# Reading the Interface of an 8-oxo-dGTP Diphosphatase Minibinder

A tyrosine lies on a strand of the bacterial enzyme 8-oxo-dGTP diphosphatase, just before a proline and an asparagine in a loop. Another loop offers valine, proline and phenylalanine, with charged residues nearby. What should an 82-residue helical minibinder set against this mixed surface?

Target sequence: MIDVAAGVIIHNGKILIARRKVPGFSDEMWEFPGGKIRTGETPEQCLVREIREELDMEVEVIGFIGESIYKYPNRTIRLLAYVVRWLDGEPRLKDHSAVSWVSPDALDKYEFAPADVPIVRLIVESTNILSPKKANN

Starting binder: SFTLEQRQRLIRILQAAVEKKLAGDDEAAKALIKEAVRLYGPKQVSLGFKVYAEDAGFDGRDKDPKFREAVREAVEFFKSLQ

Folding the sequences together gives this model.
């Protein structure tokens, strides 16, 4: 099982989603940015590193959202999803073909990578999951 | 509807097609892609290629120019059937 960190980057009530390049396709399979957690690295450190490398964005990890476990033909991944705040930089396309800022209630209109789908459901079905004030209940 | 087992079977067919492309066996690759479309439909085959590319990326294969070209050629043939 491979541990992957995914960042649900929030800014002005919207979430950044990214479309990974696939040779021969110019259309969608969307994902939350992130990557494999390295030995000795926390998920938070992984997200700061991966988002900087992939998108040239400086971010801060706010809190854990949930996990998704998905079996690919050659491996199983555990995707650990976090709320992430955009601090600085502008998104740049390096390994992705597109980025989009999407309101949470519009996420289910996008075709996501299968590992990301359960995280999308959590966000769409819960109005409080992205709130930095959820401890206020 | 479309199960994990069905998707895994489909992706194995697409993987085999890409391997035939890498080996220079274009006719075998085309036959496998046609069969995938016949069995699962074009929507699932399109998703299957994307999921396969992601799976292969965990091994770093997405950085290999020969792999990328084989995938592009397989996808272009698939699209020509639509």
């Amino acid at each position: 099982m491979i541990d992957v960190a995914a960042g649900v980057i929030i800014h002005n009530g919207k979430i950044l989603i990214a479309r990974r390049k696939v040779p021969g396709f110019s259309d969608e399979m969307w994902e939350f940015p992130g990557g494999k957690i390295r030995t000795g690295e926390t998920p938070e450190q992984c997200l700061v590193r991966e988002i900087r490398e992939e998108l040239d964005m400086e971010v801060e990890v706010i809190g854990f959202i949930g996990e998704s476990i998905y079996k690919y033909p050659n491996r199983t991944i555990r995707l650990l999803a976090y709320v992430v705040r955009w601090l600085d930089g502008e998104p740049r396309l390096k390994d992705h073909s597109a980025v989009s800022w999407v309101s949470p209630d519009a996420l289910d209109k996008y075709e996501f990578a299968p590992a990301d789908v359960p995280i999308v459901r959590l966000i769409v079905e819960s109005t409080n999951i992205l709130s930095p004030k959820k401890a206020n209940n | 509807s479309f199960t994990l087992e069905q998707r895994q079977r489909l992706i194995r067919i697409l993987q085999a097609a890409v391997e035939k492309k890498l080996a220079g066996d274009d006719e075998a690759a085309k036959a496998l892609i046609k069969e995938a479309v016949r069995l699962y439909g074009p929507k699932q085959v399109s998703l299957g290629f994307k999921v396969y590319a992601e799976d292969a990326g965990f091994d770093g294969r997405d950085k290999d120019p020969k792999f990328r070209e084989a995938v592009r050629e397989a996808v272009e043939f698939f699209k020509s059937l639509q």

Every structure and outcome here comes from computer prediction, with nothing measured at the bench. Each round changes one binder residue in the current lead, the best design so far, and is judged against that lead.

## Round 1: Asp55Glu

What does one more methylene do for an acid on the binder's third helix?

Result: The change comes out ahead in the prediction and becomes the current lead. Asp55 already touches the target's Tyr72, hydrogen-bonds to Asn74 and Arg75, and forms a salt bridge with that arginine. Glutamate keeps all this, adds a hydrogen bond to the Asn74 backbone and lies against both Asn74 and Arg75. The extra reach probably outweighs a lost backbone hydrogen bond between binder Phe58 and target Lys36.

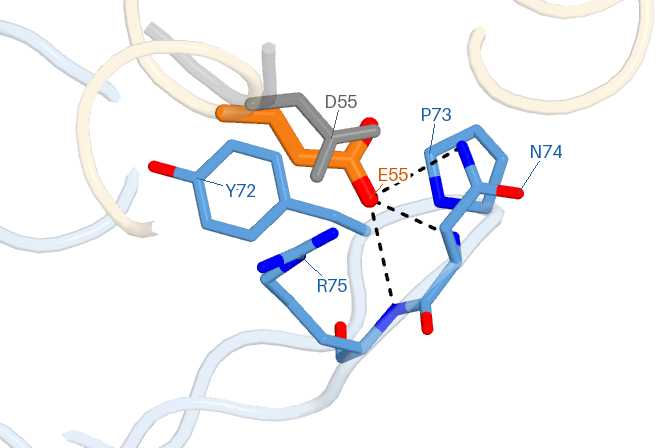
Asp55Glu beside the target's Tyr72, Asn74 and Arg75, with the old side chain gray, the new one orange and target residues blue. Each close-up shows one of several predicted models, with close polar atoms joined by dashes; only those that persist from model to model count as bonds in the text.

## Round 2: Lys50Ile

Can a branched hydrocarbon stand in for a lysine on the same helix?

Result: Predicted binding is much weaker. Lys50 lies along the target's Phe25, Glu28 and Met29, and holds Asp27 through a salt bridge and a backbone hydrogen bond. Isoleucine touches Val22, Phe25 and Met29 but can make neither polar link, which likely explains the drop.

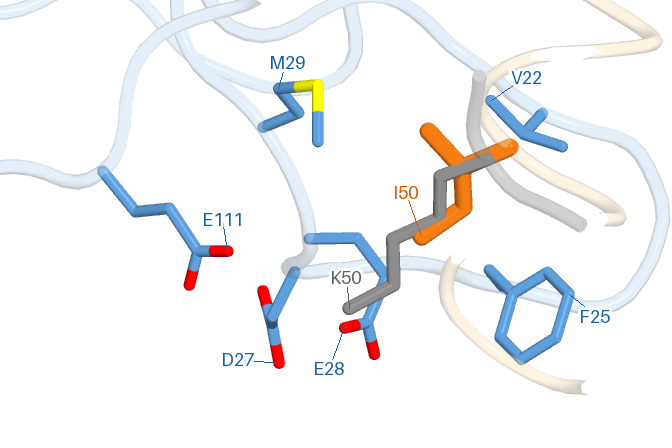
Lys50Ile with the target's Val22, Phe25, Asp27 and Met29.

## Round 3: Glu76Thr

What follows from shortening a fourth-helix residue and removing its charge?

Result: The ranking is essentially unchanged, and the current lead stays. Glu76 only grazes the target's Gly24, and threonine makes no lasting contact, so little seems to be at stake. Binder Lys79 gains a contact with target Phe25, to no evident benefit.

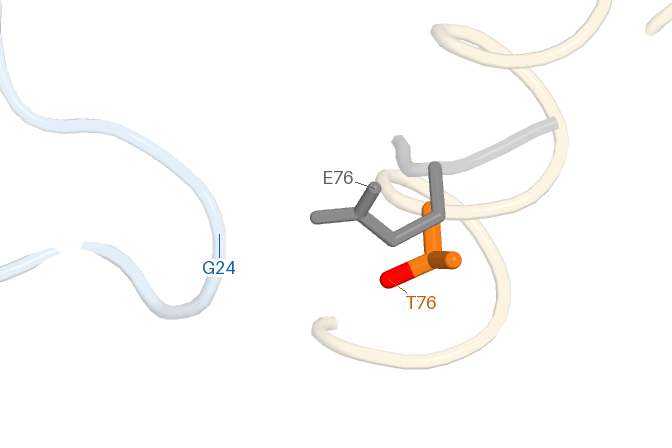
Glu76Thr near the target's Gly24.

## Round 4: Glu55Trp

How does a large aromatic side chain fare at position 55?

Result: The design ranks far lower. The prediction gives no reliable placement for it, so new contacts cannot be read. Tryptophan cannot supply glutamate's salt bridge to the target's Arg75, and its bulk may also be hard to fit.

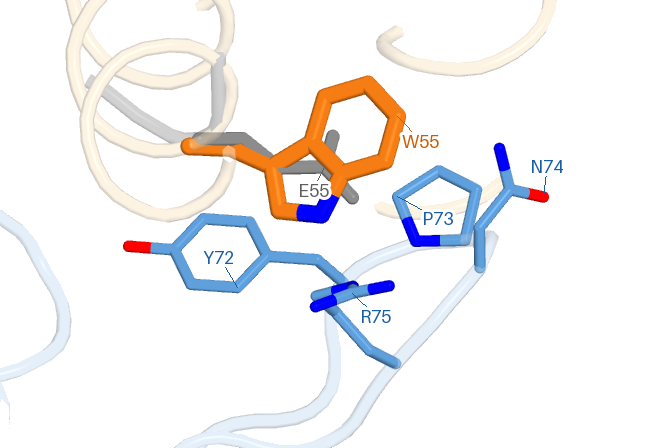
Glu55Trp with the target's Tyr72, Asn74 and Arg75.

## Round 5: Ala53Ser

What does a hydroxyl do to this small third-helix residue?

Result: The predicted effect is negative. Both side chains touch the target's Val22, and binder Lys50 now reaches it too, so lost contacts are not the explanation. Perhaps a hydroxyl is poorly satisfied against valine, or serine supports the helix less well.

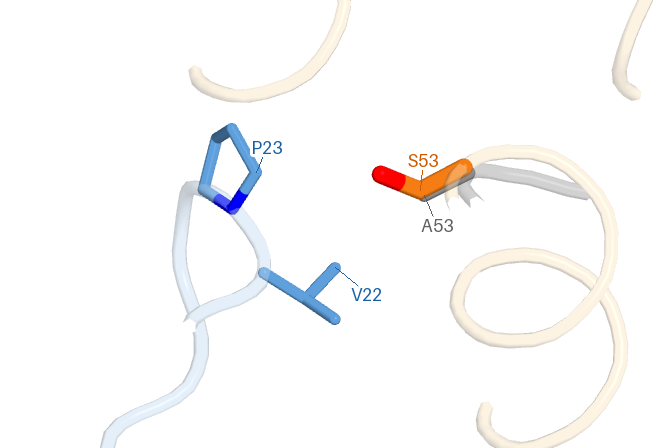
Ala53Ser beside the target's Val22 and Pro23.

## Round 6: Glu54Pro

Glu54 sits near like charges, the target's Glu31 and Asp116. What happens with proline there?

Result: The change is expected to reduce affinity sharply, and the modelled binding position becomes uncertain. Glutamate rests on the target's Tyr72 and hydrogen-bonds to it. Proline removes the charge, but it also lacks the backbone NH that a helix relies on, and may distort this contact-rich stretch.

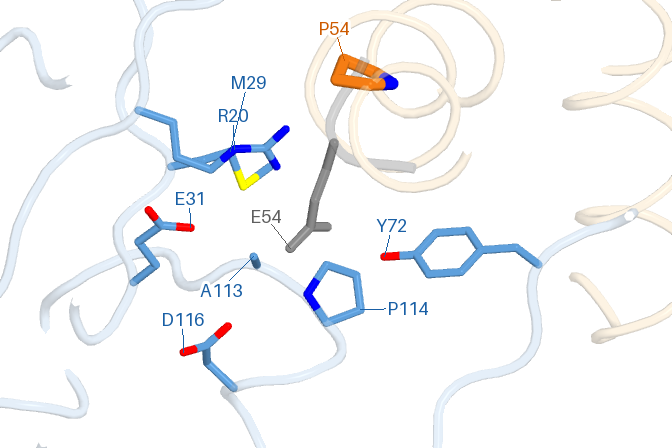
Glu54Pro with the target's Glu31, Tyr72 and Asp116.

## Round 7: Asp62Leu

How does a nonpolar residue compare with an acid in a binder loop?

Result: Leucine comes out behind in the prediction. Asp62 forms a salt bridge with the target's Arg20, whereas leucine touches Pro23 instead. The nonpolar contact apparently does not repay the lost charge pair.

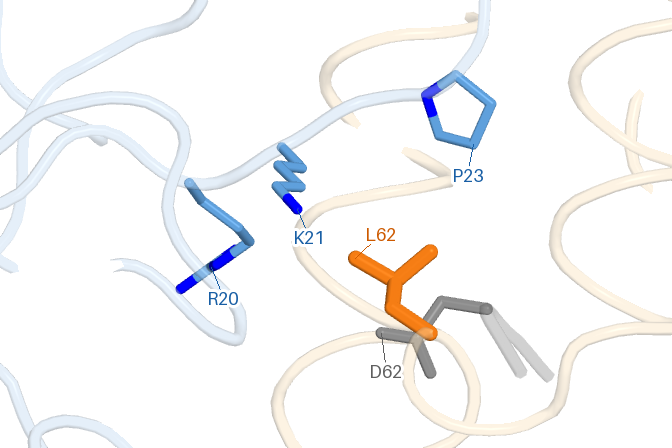
Asp62Leu near the target's Arg20 and Pro23.

## Round 8: Ile11Ala

What does trimming a nonpolar side chain on the first helix do?

Result: Predicted binding is weaker. Alanine still meets the target's Pro73, but presumably covers less of its ring than isoleucine does. Elsewhere, binder Val51 loses touch with target Met29.

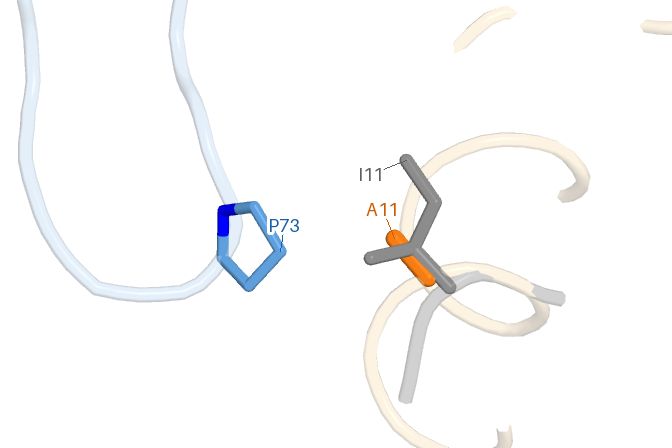
Ile11Ala beside the target's Pro73.

## Round 9: Glu55Ala

And what if position 55 carries only a methyl group?

Result: The design falls far behind in the prediction. Alanine keeps contact with the target's Tyr72 but loses the hydrogen bonds to Asn74 and Arg75 and the salt bridge. Binder Gln8 also leaves target Pro73. Since small and large neutral residues both rank poorly, the acid's polar network looks like the requirement.

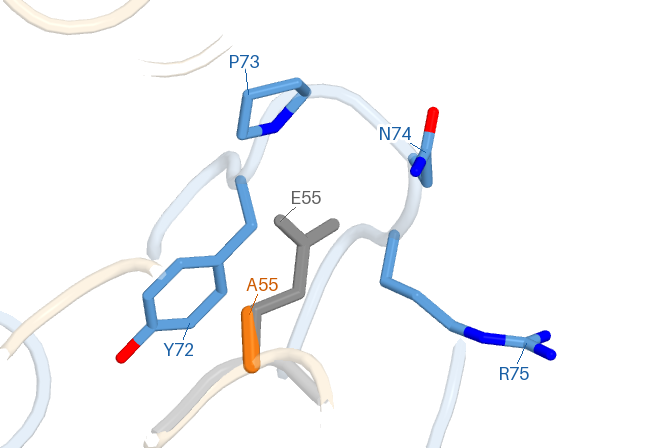
Glu55Ala with the target's Tyr72, Asn74 and Arg75.

## Round 10: Gln8Asn

What happens when an amide on the first helix is shortened?

Result: Asparagine ranks higher and joins Glu55 in the current lead. Either amide hydrogen-bonds to the backbone of the target's Lys71 and rests on Pro73, so the contacts alone do not explain the gain. The shorter chain may give up less freedom in making the same bond.

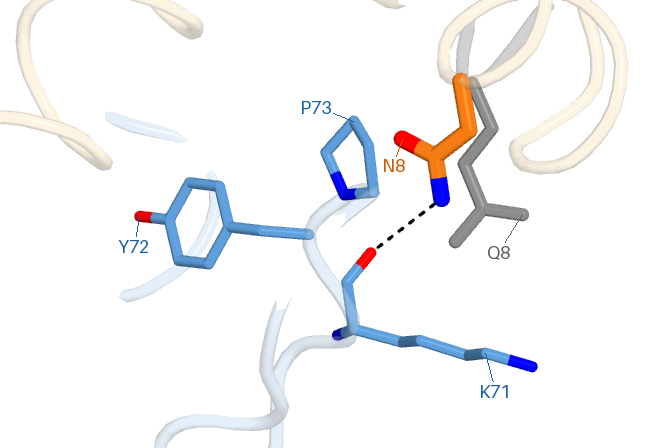
Gln8Asn beside the target's Lys71 and Pro73.

## Round 11: Glu54Phe

How does an aromatic ring do beside the target's acids?

Result: The predicted effect is about neutral, and the change is not kept. Phenylalanine gives up the hydrogen bond to the target's Tyr72, escapes the like charges, and touches Arg20, Met29, Glu31 and Ala113. Binder Lys50 gains a salt bridge to target Glu111, and binder Phe58 regains its backbone bond to target Lys36. Gains and losses seem to cancel.

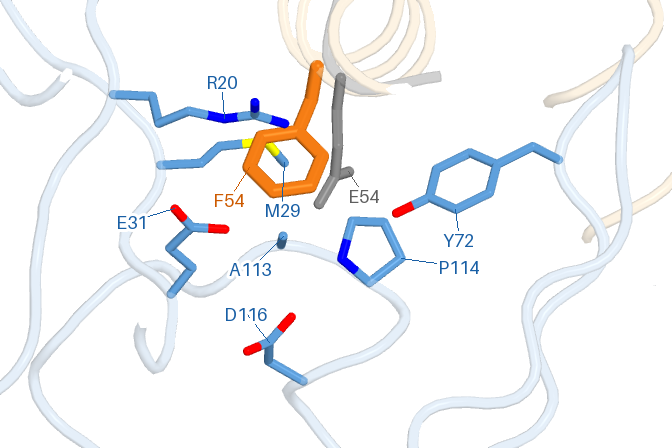
Glu54Phe with the target's Arg20, Met29, Glu31, Tyr72 and Ala113.

## Round 12: Lys50Ile

With Asn8 in place, how does isoleucine fare at position 50?

Result: Again it ranks far lower. The same nonpolar contacts form, and the polar links to the target's Asp27 vanish. Binder Phe58 and Phe78 gain contacts, but binder Glu55 loses a hydrogen bond to target Asn74, and binder Arg68 and Val71 leave target Pro23. The loss at Asp27, common to both rounds, is the likeliest cause.

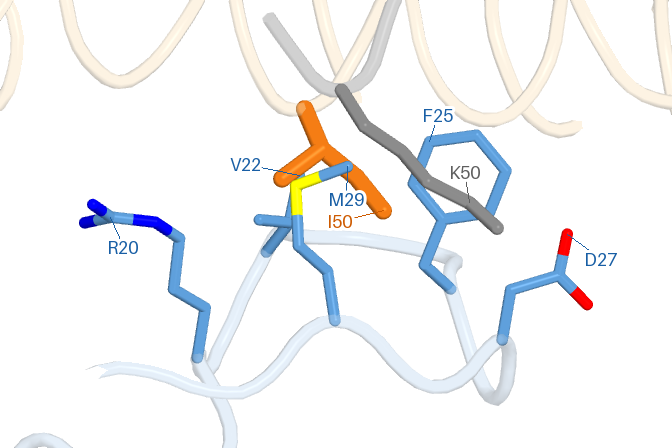
Lys50Ile with the target's Val22, Phe25, Asp27 and Met29.

## Round 13: Arg7Pro

What does proline do in place of a first-helix arginine?

Result: The predicted effect is strongly negative. Arg7 hydrogen-bonds to the target's Tyr70, while proline makes no lasting contact. Binder Leu4 also leaves that tyrosine, and binder Asn8 loses its bond to target Lys71. Binder Phe2 now meets target Val117 and Val120, suggesting that the helix's start has shifted.

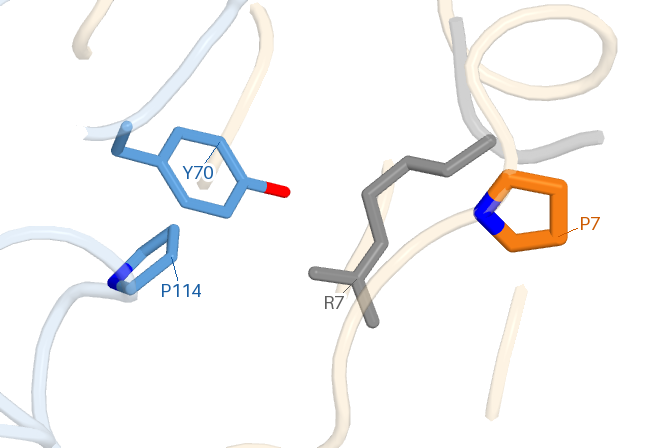
Arg7Pro near the target's Tyr70 and Pro114.

## Round 14: Arg7Phe

Can a ring at position 7 pair with the target's Tyr70?

Result: Predicted binding is far weaker. Phenylalanine finds no stable partner, and binder Lys50 no longer lies against target Asp27. Phenylalanine is much easier on a helix than proline, so their shared loss of the Tyr70 hydrogen bond probably matters in both cases.

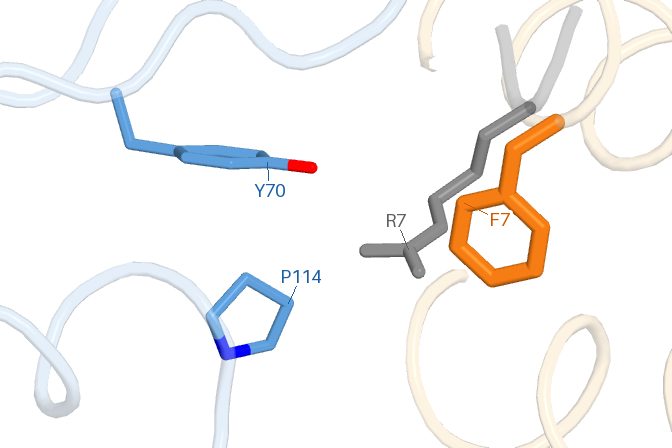
Arg7Phe near the target's Tyr70 and Pro114.

## Round 15: Leu4Phe

What about a ring one helical turn earlier?

Result: The change is expected to reduce affinity greatly. Leucine rests on the target's Tyr70, and phenylalanine touches both Tyr70 and Lys71. The contacts do not account for the drop, though a rigid ring may fit awkwardly here.

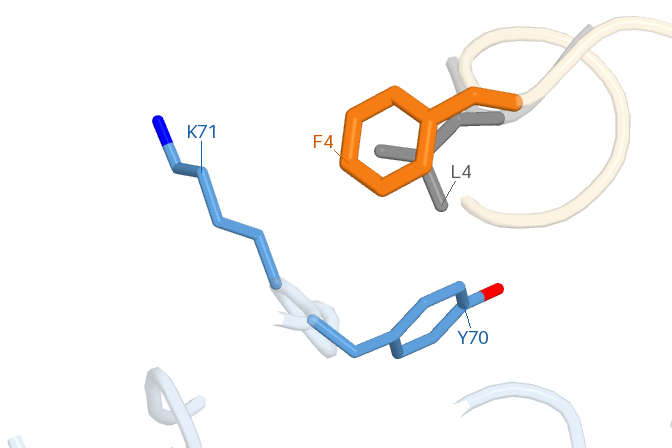
Leu4Phe beside the target's Tyr70 and Lys71.

## Round 16: Val71Phe

And a ring on the binder's fourth helix?

Result: This change is expected to enhance affinity, and it enters the current lead. Valine touches only the target's Pro23, while phenylalanine spans Pro23 and Val22. The broader side chain plausibly buries more of this nonpolar patch.

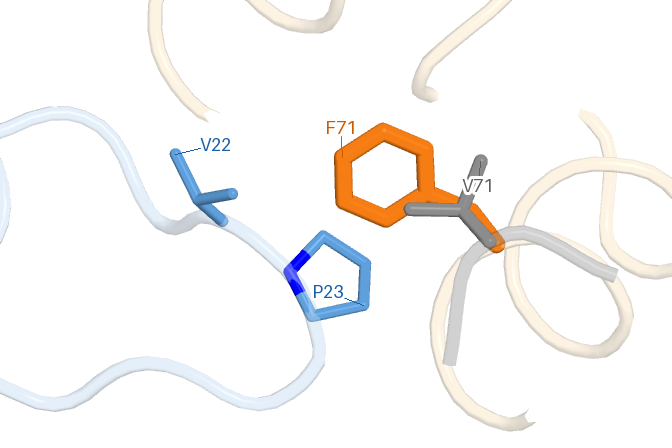
Val71Phe beside the target's Val22 and Pro23.

## Round 17: Phe78Met

Does a flexible side chain make a difference further along that helix?

Result: The prediction puts the two designs about level, so Phe78 stays. Phenylalanine has no lasting target contact, and methionine merely brushes the target's Phe25. The position appears peripheral to the interface.

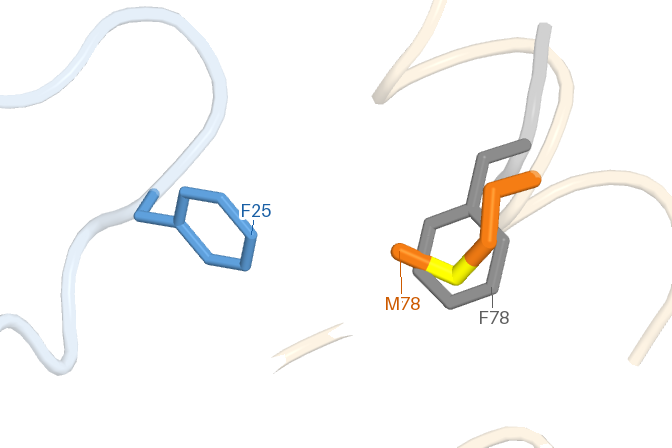
Phe78Met near the target's Phe25.

## Round 18: Glu54Phe

With Phe71 present, how does phenylalanine fare at position 54?

Result: This time it ranks lower and is set aside. It again trades the target's Tyr72 for Arg20, Met29, Glu31 and Ala113, and binder Val51 and Phe58 gain contacts. The earlier gain of a salt bridge from binder Lys50 to target Glu111 does not recur, but the contacts give no firm explanation. A change's predicted effect can depend on the rest of the design.

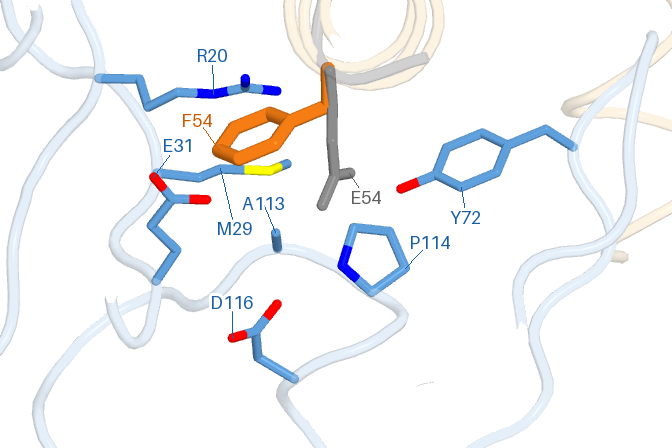
Glu54Phe with the target's Arg20, Met29, Glu31, Tyr72 and Ala113.

## The final design

The best design carries Asp55Glu, Gln8Asn and Val71Phe. It ranks far above the start, and its interface is predicted with confidence.

Final binder: SFTLEQRNRLIRILQAAVEKKLAGDDEAAKALIKEAVRLYGPKQVSLGFKVYAEEAGFDGRDKDPKFREAFREAVEFFKSLQ

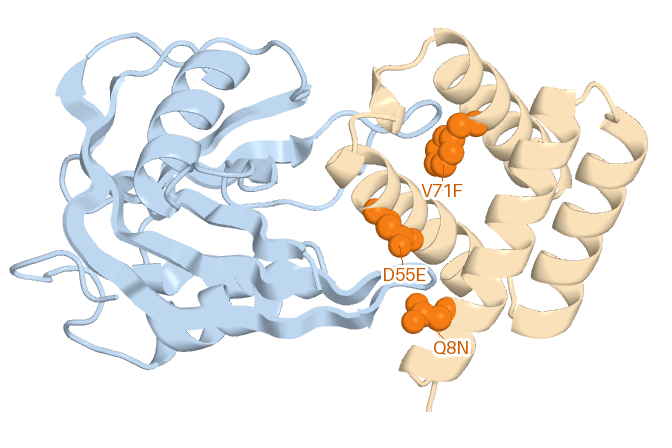
The whole final complex, with the target pale blue, the binder pale orange and side chains that differ from the start as orange spheres.

## What does this target want?

Above all, the predictions favor well-placed charges on the binder's third helix: glutamate at 55 for the target's Asn74 and Arg75, and lysine at 50 for its Asp27. Between them, alanine is preferred to serine at 53. Neither replacement beats glutamate at 54, which bonds to the target's Tyr72 despite a nearby like charge.

Along the target's stretch from Tyr70 to Pro73, they favor leucine at binder position 4, a hydrogen-bonding arginine at 7, a short amide at 8 and isoleucine's bulk at 11. The target's Val22 and Pro23 suit an aromatic ring at binder position 71, and aspartate is preferred to leucine at 62. Binder positions 76 and 78 tolerate the changes tried.

The predictions argue against proline in the contacting helices, against trading salt bridges for nonpolar contact, and against assuming that a larger side chain helps simply because it touches more of the target.